Minibinder design review: an ASCH domain-containing protein from Mucilaginibacter

The site on this ASCH domain-containing protein from Mucilaginibacter mixes nonpolar side chains with both positive and negative charges, spread over a helix and neighbouring strands. A binder has to cover the oily surface without burying a charge that lacks a partner. Every structure and binding change described here is a computed prediction, and none is confirmed by measurement.

Target sequence: MVISFNKKFVEPILTGSKIHTIREDAKGRWRPGITMHMYTGGRFSKEYRQFIEMDCRSVQDVYMTYYNGKLEVSVDDTLIYGYPERNEFAISDGFADWEDFEKWWIPILMNDPELKYKGRVIHWTNIKY

Starting minibinder, 63 residues: MTKDEVAALTRRLLKEGKVNAVLDLLEEQSAKAGSKDQYLDDIAAKMAEKGYNLHPKFVEALK

The starting design is the first lead, and each variant is built from and compared with the current lead. Residues belong to the binder unless marked as the target's, a distinction that matters because both chains have an L14.

Variant 1. The edits are L23->F and Y52->E. L23, in helix 2, lies against target R49, while the loop residue Y52 hydrogen-bonds to target E11 and rests on target E11 and T15. Predicted recognition of the target is far poorer than in the current lead, and no reliable bound arrangement emerges. Placing a carboxylate beside target E11 plausibly causes repulsion, but the pairing leaves the cause open.

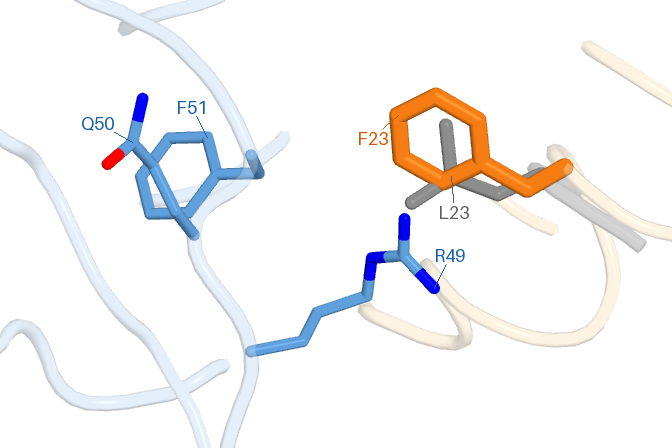
L23->F near target R49, Q50 and F51, with the old side chain gray, the new one orange and target residues blue. These views use one predicted model apiece and draw its polar contacts as dashes; a bond that most other predictions lack is treated as absent in the text.

Variant 2. The edit is H55->F, in helix 4. H55 makes a backbone hydrogen bond with target L14 and contacts target L14, I52 and M54. Checked in silico, this looks like a large upgrade, and it becomes the current lead. F55 itself only grazes target L14, but binder L14 and Y52 now settle against that leucine. N20 gains a hydrogen bond to target R49, while salt bridges from D24 to target R49 and K57 to target D55 disappear. The nonpolar ring probably helps indirectly, by reseating the binder around target L14.

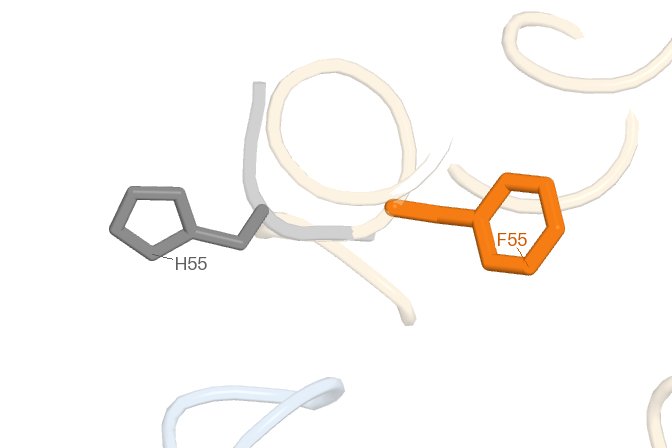
H55->F, with the old binder laid onto the new pose and no target residue close enough to be drawn.

Variant 3. The edit is K57->F, in helix 4. K57 leans on target I52 and hydrogen-bonds to the backbone of target E53. The model indicates impaired binding. F57 still meets target I52 but cannot make the hydrogen bond, and N53 loses its bond to the backbone of target T15. This strand edge seems to suit a flexible chain with a polar tip.

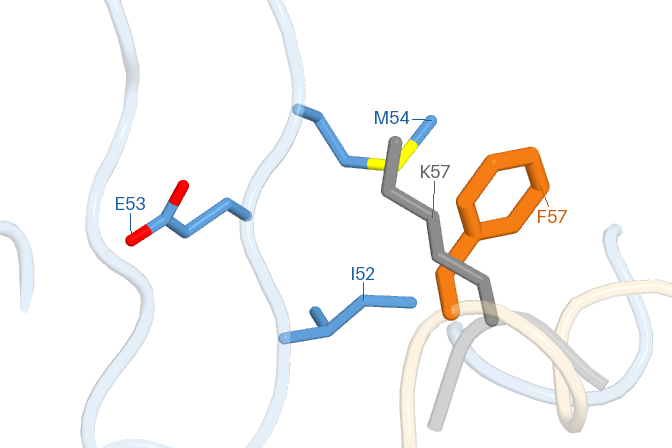
K57->F beside target I52, E53 and M54.

Variant 4. The edit is K15->F, in helix 1, where the lysine lies along target E11 and forms a salt bridge with it. Predicted binding is diminished. F15 keeps the contact but offers the carboxylate no countercharge, which likely accounts for the loss.

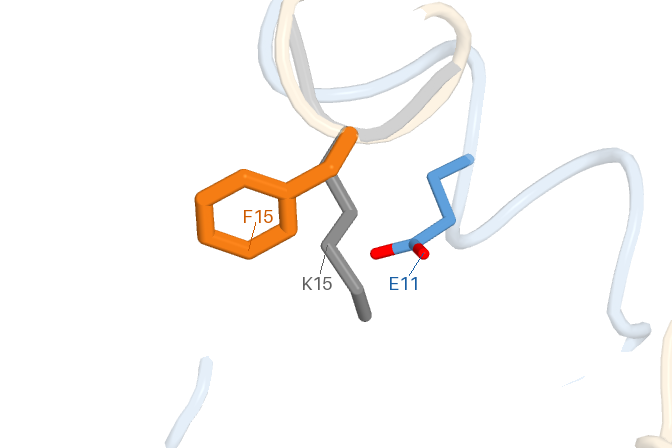
K15->F beside target E11.

Variant 5. The edits are E16->R and N53->H. E16, in helix 1, brushes target K7. The loop residue N53 shares a backbone hydrogen bond with target L14 and also bonds to the backbone of target T15. Modelled recognition is poorer than in the current lead. R16 finds no lasting partner, H53 keeps only the bond to target L14, and V19 leaves target F51, although a few contacts form elsewhere. A positive charge near target K7 may be unwelcome, but either edit could be responsible.

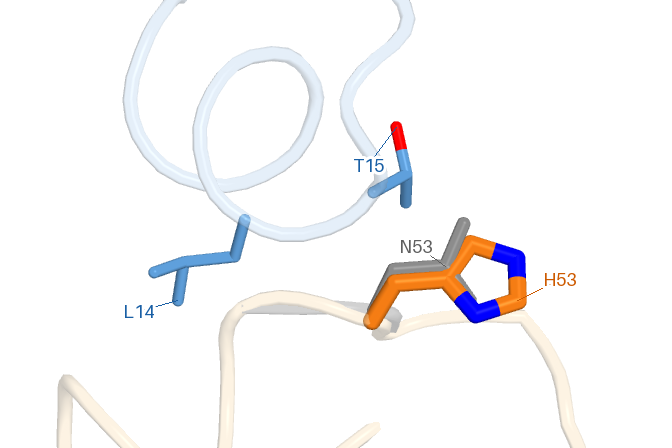
N53->H beside target L14 and T15.

Variant 6. The edits are N20->H and N53->H. N20, in helix 2, hydrogen-bonds to target R49 and the backbone of target E47, and N53 bonds to the backbone of target L14 and T15. In silico, the pair looks like a wash, so the lead stands. H20 simply rests on target E47, and H53 again keeps only the bond to target L14. The lost hydrogen bonds appear to be worth little. That casts some suspicion on E16->R in variant 5, unless the two histidines offset each other here.

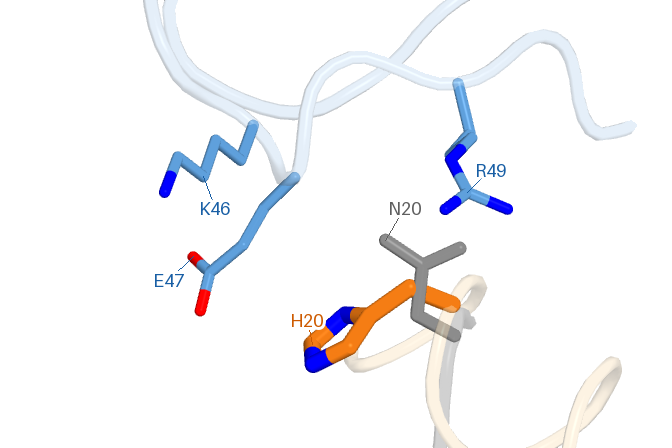
N20->H near target K46, E47 and R49.

Variant 7. The edits are G17->N and A21->E. G17, in a loop, is only faintly in contact with target K7, V10 and T40, and A21, in helix 2, has no steady partner. The model indicates improved binding, and both edits enter the current lead. N17 lies against target K7 and K8, while E21 makes no lasting contact. D24 regains its salt bridge with target R49, and binder L14 and F55 pick up target E11 and L14 respectively, as some other contacts lapse. Polar cover for the lysines may help, as may extra negative charge, but neither edit is tested alone.

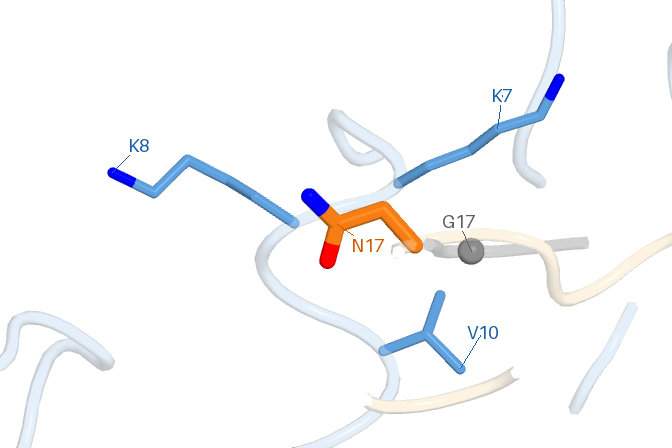
G17->N beside target K7, K8 and V10.

Variant 8. The edit is L14->V, in helix 1. Binder L14 sits against target E11 and L14. Predicted binding is greatly diminished. V14 touches the same residues, and N17 slips off target K8, which hardly explains so large a drop. A shorter, beta-branched side chain may fill the space less snugly and favor the helix less.

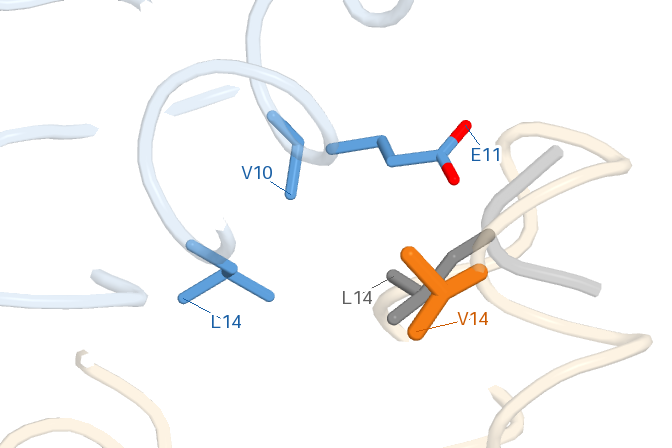
Binder L14->V facing target V10, E11 and L14.

Variant 9. The edits are L14->A and N17->H. Binder L14 contacts target E11 and L14, and N17 contacts target K7 and K8. Computed recognition is far poorer than in the current lead, and the model cannot place the binder with confidence. Removing most of the leucine side chain could leave a gap, consistent with variant 8, though H17 may contribute.

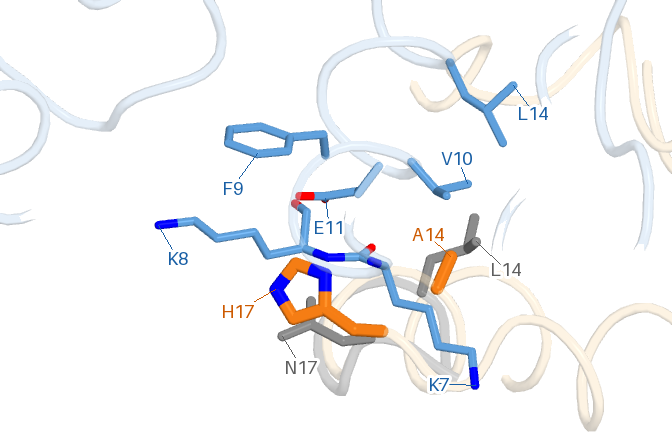
N17->H and L14->A, with the variant laid onto the earlier design's pose, near target K7, K8, F9, V10, E11 and L14.

Variant 10. The edits are L23->F and N53->P. L23 rests on target R49, and N53 makes a backbone hydrogen bond with target L14. Checked in silico, this looks like an upgrade, and it becomes the current lead. F23 spans target R49 and F51, and P53 gives up the hydrogen bond to sit against target T15. N20 shifts its bond from the backbone of target E47 to the side chain. An aromatic ring suits an arginine and phenylalanine pair, and proline may stiffen the loop, but their shares are unknown. Since F23 is accommodated here, Y52->E becomes the likelier problem in variant 1.

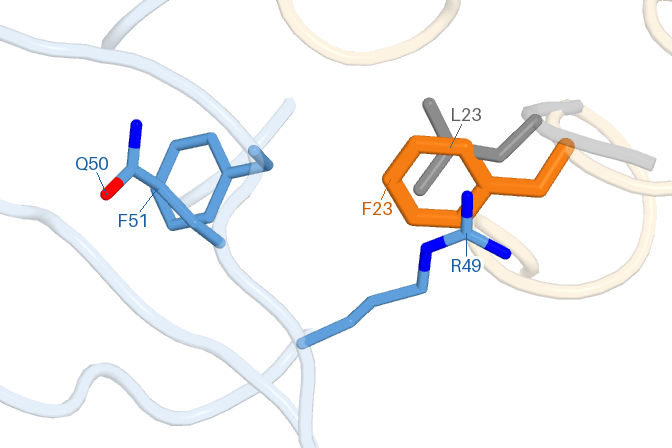
L23->F beside target R49, Q50 and F51.

Variant 11. The edits are L14->I and K57->V. Binder L14 touches target E11 and L14, and K57 now lies across target I52 and M54. The model indicates impaired binding. I14 loses target L14 and V57 loses target M54, although K15 forms a salt bridge with target E11. Both beta-branched replacements seem to lack the reach of the originals, and either could explain the decline.

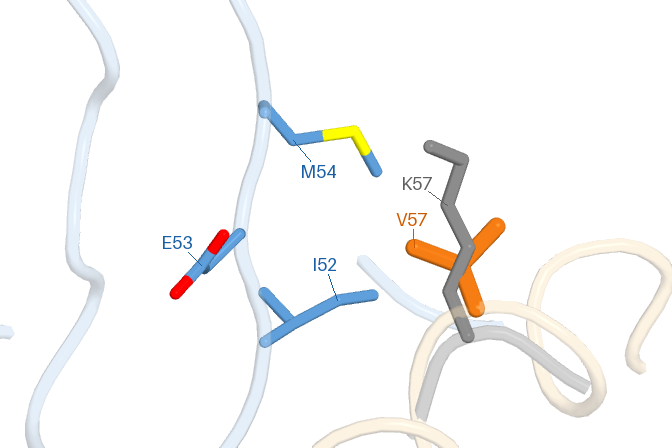
K57->V beside target I52, E53 and M54.

Variant 12. The edit is Y52->L. Y52 hydrogen-bonds to target E11 and covers target E11, L14 and T15. Predicted binding is diminished. L52 stays on target L14 and T15 but loses target E11 entirely, and a new salt bridge from R11 to that glutamate does not make up the difference. Tyrosine probably suits this spot because its ring covers nonpolar surface while its hydroxyl serves the charge.

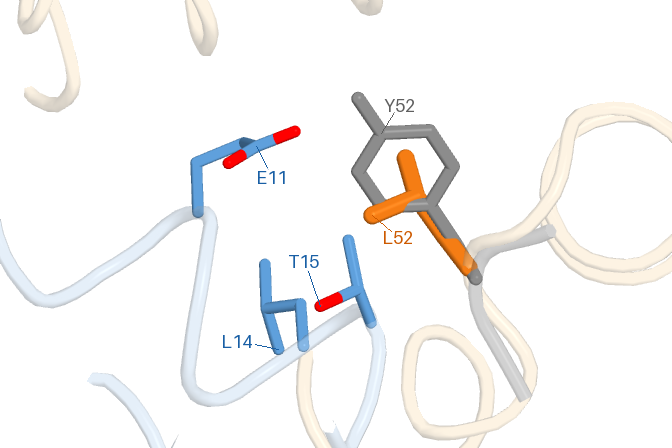
Y52->L beside target E11, L14 and T15.

Variant 13. The edit is N20->M. N20 touches and hydrogen-bonds to target E47. Modelled recognition is about equal to that of the current lead, which is retained. M20 trades the hydrogen bond for broader contact with target K7, T40 and E47. Together with variant 6, this suggests a tolerant position.

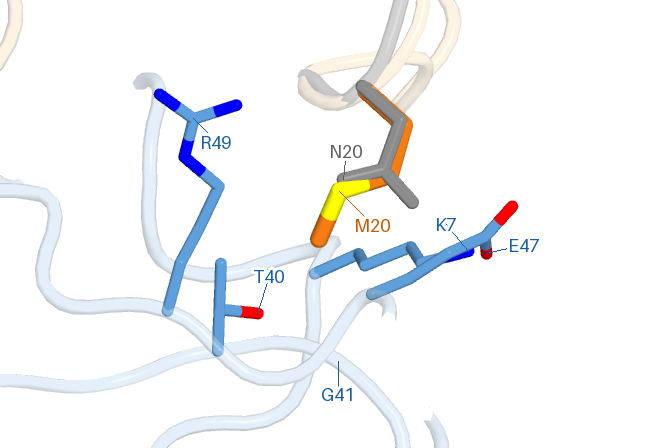
N20->M among target K7, T40, G41, E47 and R49.

Variant 14. The edits are V19->Y and L54->I. V19, in helix 2, meets target V10. L54, in helix 4, makes a backbone hydrogen bond with target L14 and contacts target L14 and M54. In silico, the pair looks like a large downgrade. Y19 still meets target V10, and I54 keeps its ties to target L14 but loses target M54. A salt bridge from E27 to target R49 also goes. Crowding by the tyrosine or a poorer fit of isoleucine could be the cause.

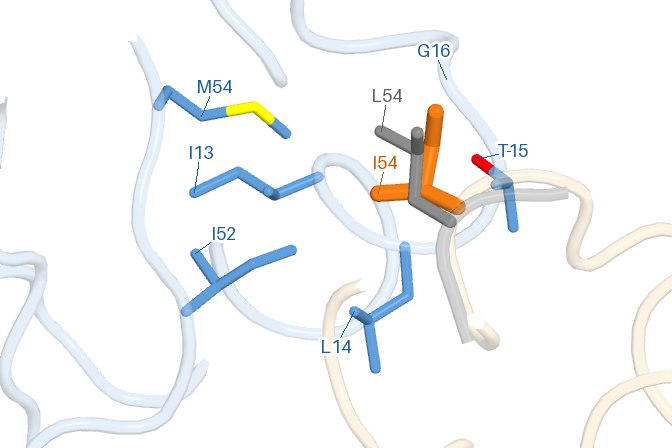
L54->I near target I13, L14, T15, G16, I52 and M54.

Variant 15. The edit is L54->Y, replacing the leucine that bonds to the backbone of target L14 and rests on target L14 and M54. The model indicates essentially unaltered binding, and the edit is not kept. Y54 preserves those interactions and adds target G16, while K57 loses target M54. There appears to be room for a ring, with no net benefit.

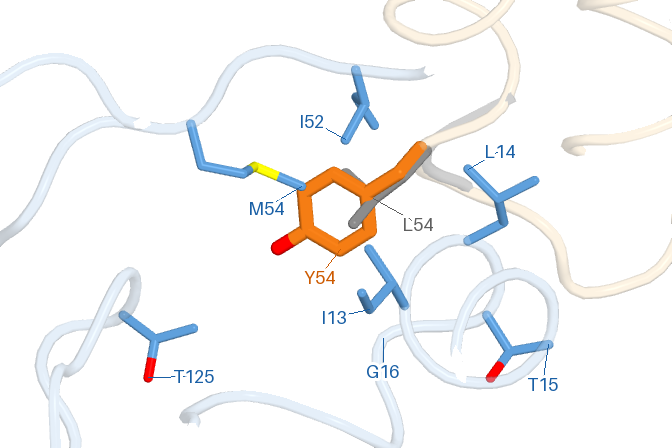
L54->Y near target I13, L14, T15, G16, I52, M54 and T125.

Variant 16. The edit is G51->N, at a loop position that only skims target T15. Predicted binding is largely unaffected, and the lead stays. N51 is just as marginal, so it presumably has little chance to matter.

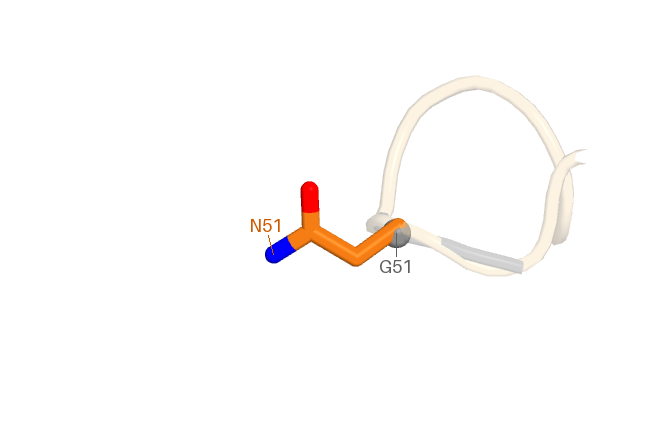
G51->N, with no target residue close enough to be drawn.

Variant 17. The edits are F55->Y and K57->L. F55 rests on target L14, and K57 on target I52 and M54. Computed recognition is far poorer than in the current lead. Y55 scarcely reaches target L14, and L57 keeps only target I52. Y52 also leaves target L14, N20 loses its bond to target E47, and E27 loses its salt bridge. The added hydroxyl may disturb the nonpolar cluster, but the other variants lacking K57 also fall back, so it cannot take the blame alone.

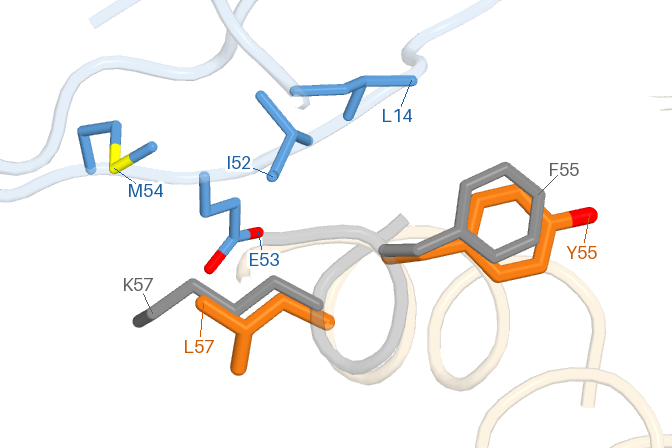
K57->L and F55->Y near target L14, I52, E53 and M54.

Variant 18. The edits are V19->F and F23->S. V19 touches target V10, and F23 spans target R49 and F51. Checked in silico, this looks like a large downgrade. F19 spreads over target V10, T40, R49 and F51, whereas S23 keeps only target R49. F58 comes off target L14, and N20 loses its bond to target E47. A bulky residue at 19 may wedge the surfaces apart, as variant 14 also allows, though losing the F23 ring could matter as much.

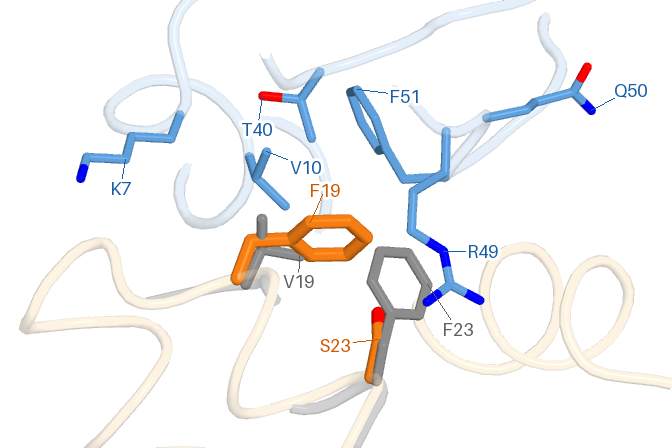
V19->F and F23->S near target K7, V10, T40, R49, Q50 and F51.

The best design overall is variant 10, which carries G17->N, A21->E, L23->F, N53->P and H55->F. Its modelled interface is confident, and it is predicted to bind far better than the starting design.

Final sequence: MTKDEVAALTRRLLKENKVNEVFDLLEEQSAKAGSKDQYLDDIAAKMAEKGYPLFPKFVEALK

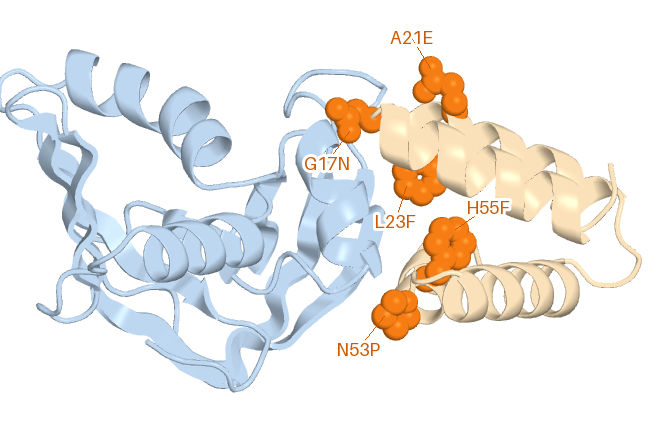
The whole final complex, with the target pale blue, the binder pale orange and the side chains that differ from the start as orange spheres.

The predictions favor a close nonpolar fit around target L14, supplied by binder L14, Y52, L54, F55 and F58. Single edits support leucine over valine at 14 and phenylalanine over histidine at 55. Around this centre, they favor side chains that combine packing with a polar end: Y52 and K15 at target E11, and K57 along target I52 and M54. N17 near target K8, F23 across target R49 and F51, and P53 on target T15 belong to improved designs, although each arrives with a second edit. Positions 20 and 51 tolerate the replacements tried, and 54 accepts tyrosine.

The predictions argue against shortening or beta-branching position 14 and against purely nonpolar replacements at 15, 52 or 57. On the weaker evidence of paired edits, they also disfavor an acid at 52, arginine at 16, aromatic bulk at 19, serine at 23 and tyrosine at 55. Broader contact alone does not reliably raise predicted binding here, and the favored designs keep the cluster on target L14 intact while giving the nearby charges polar company.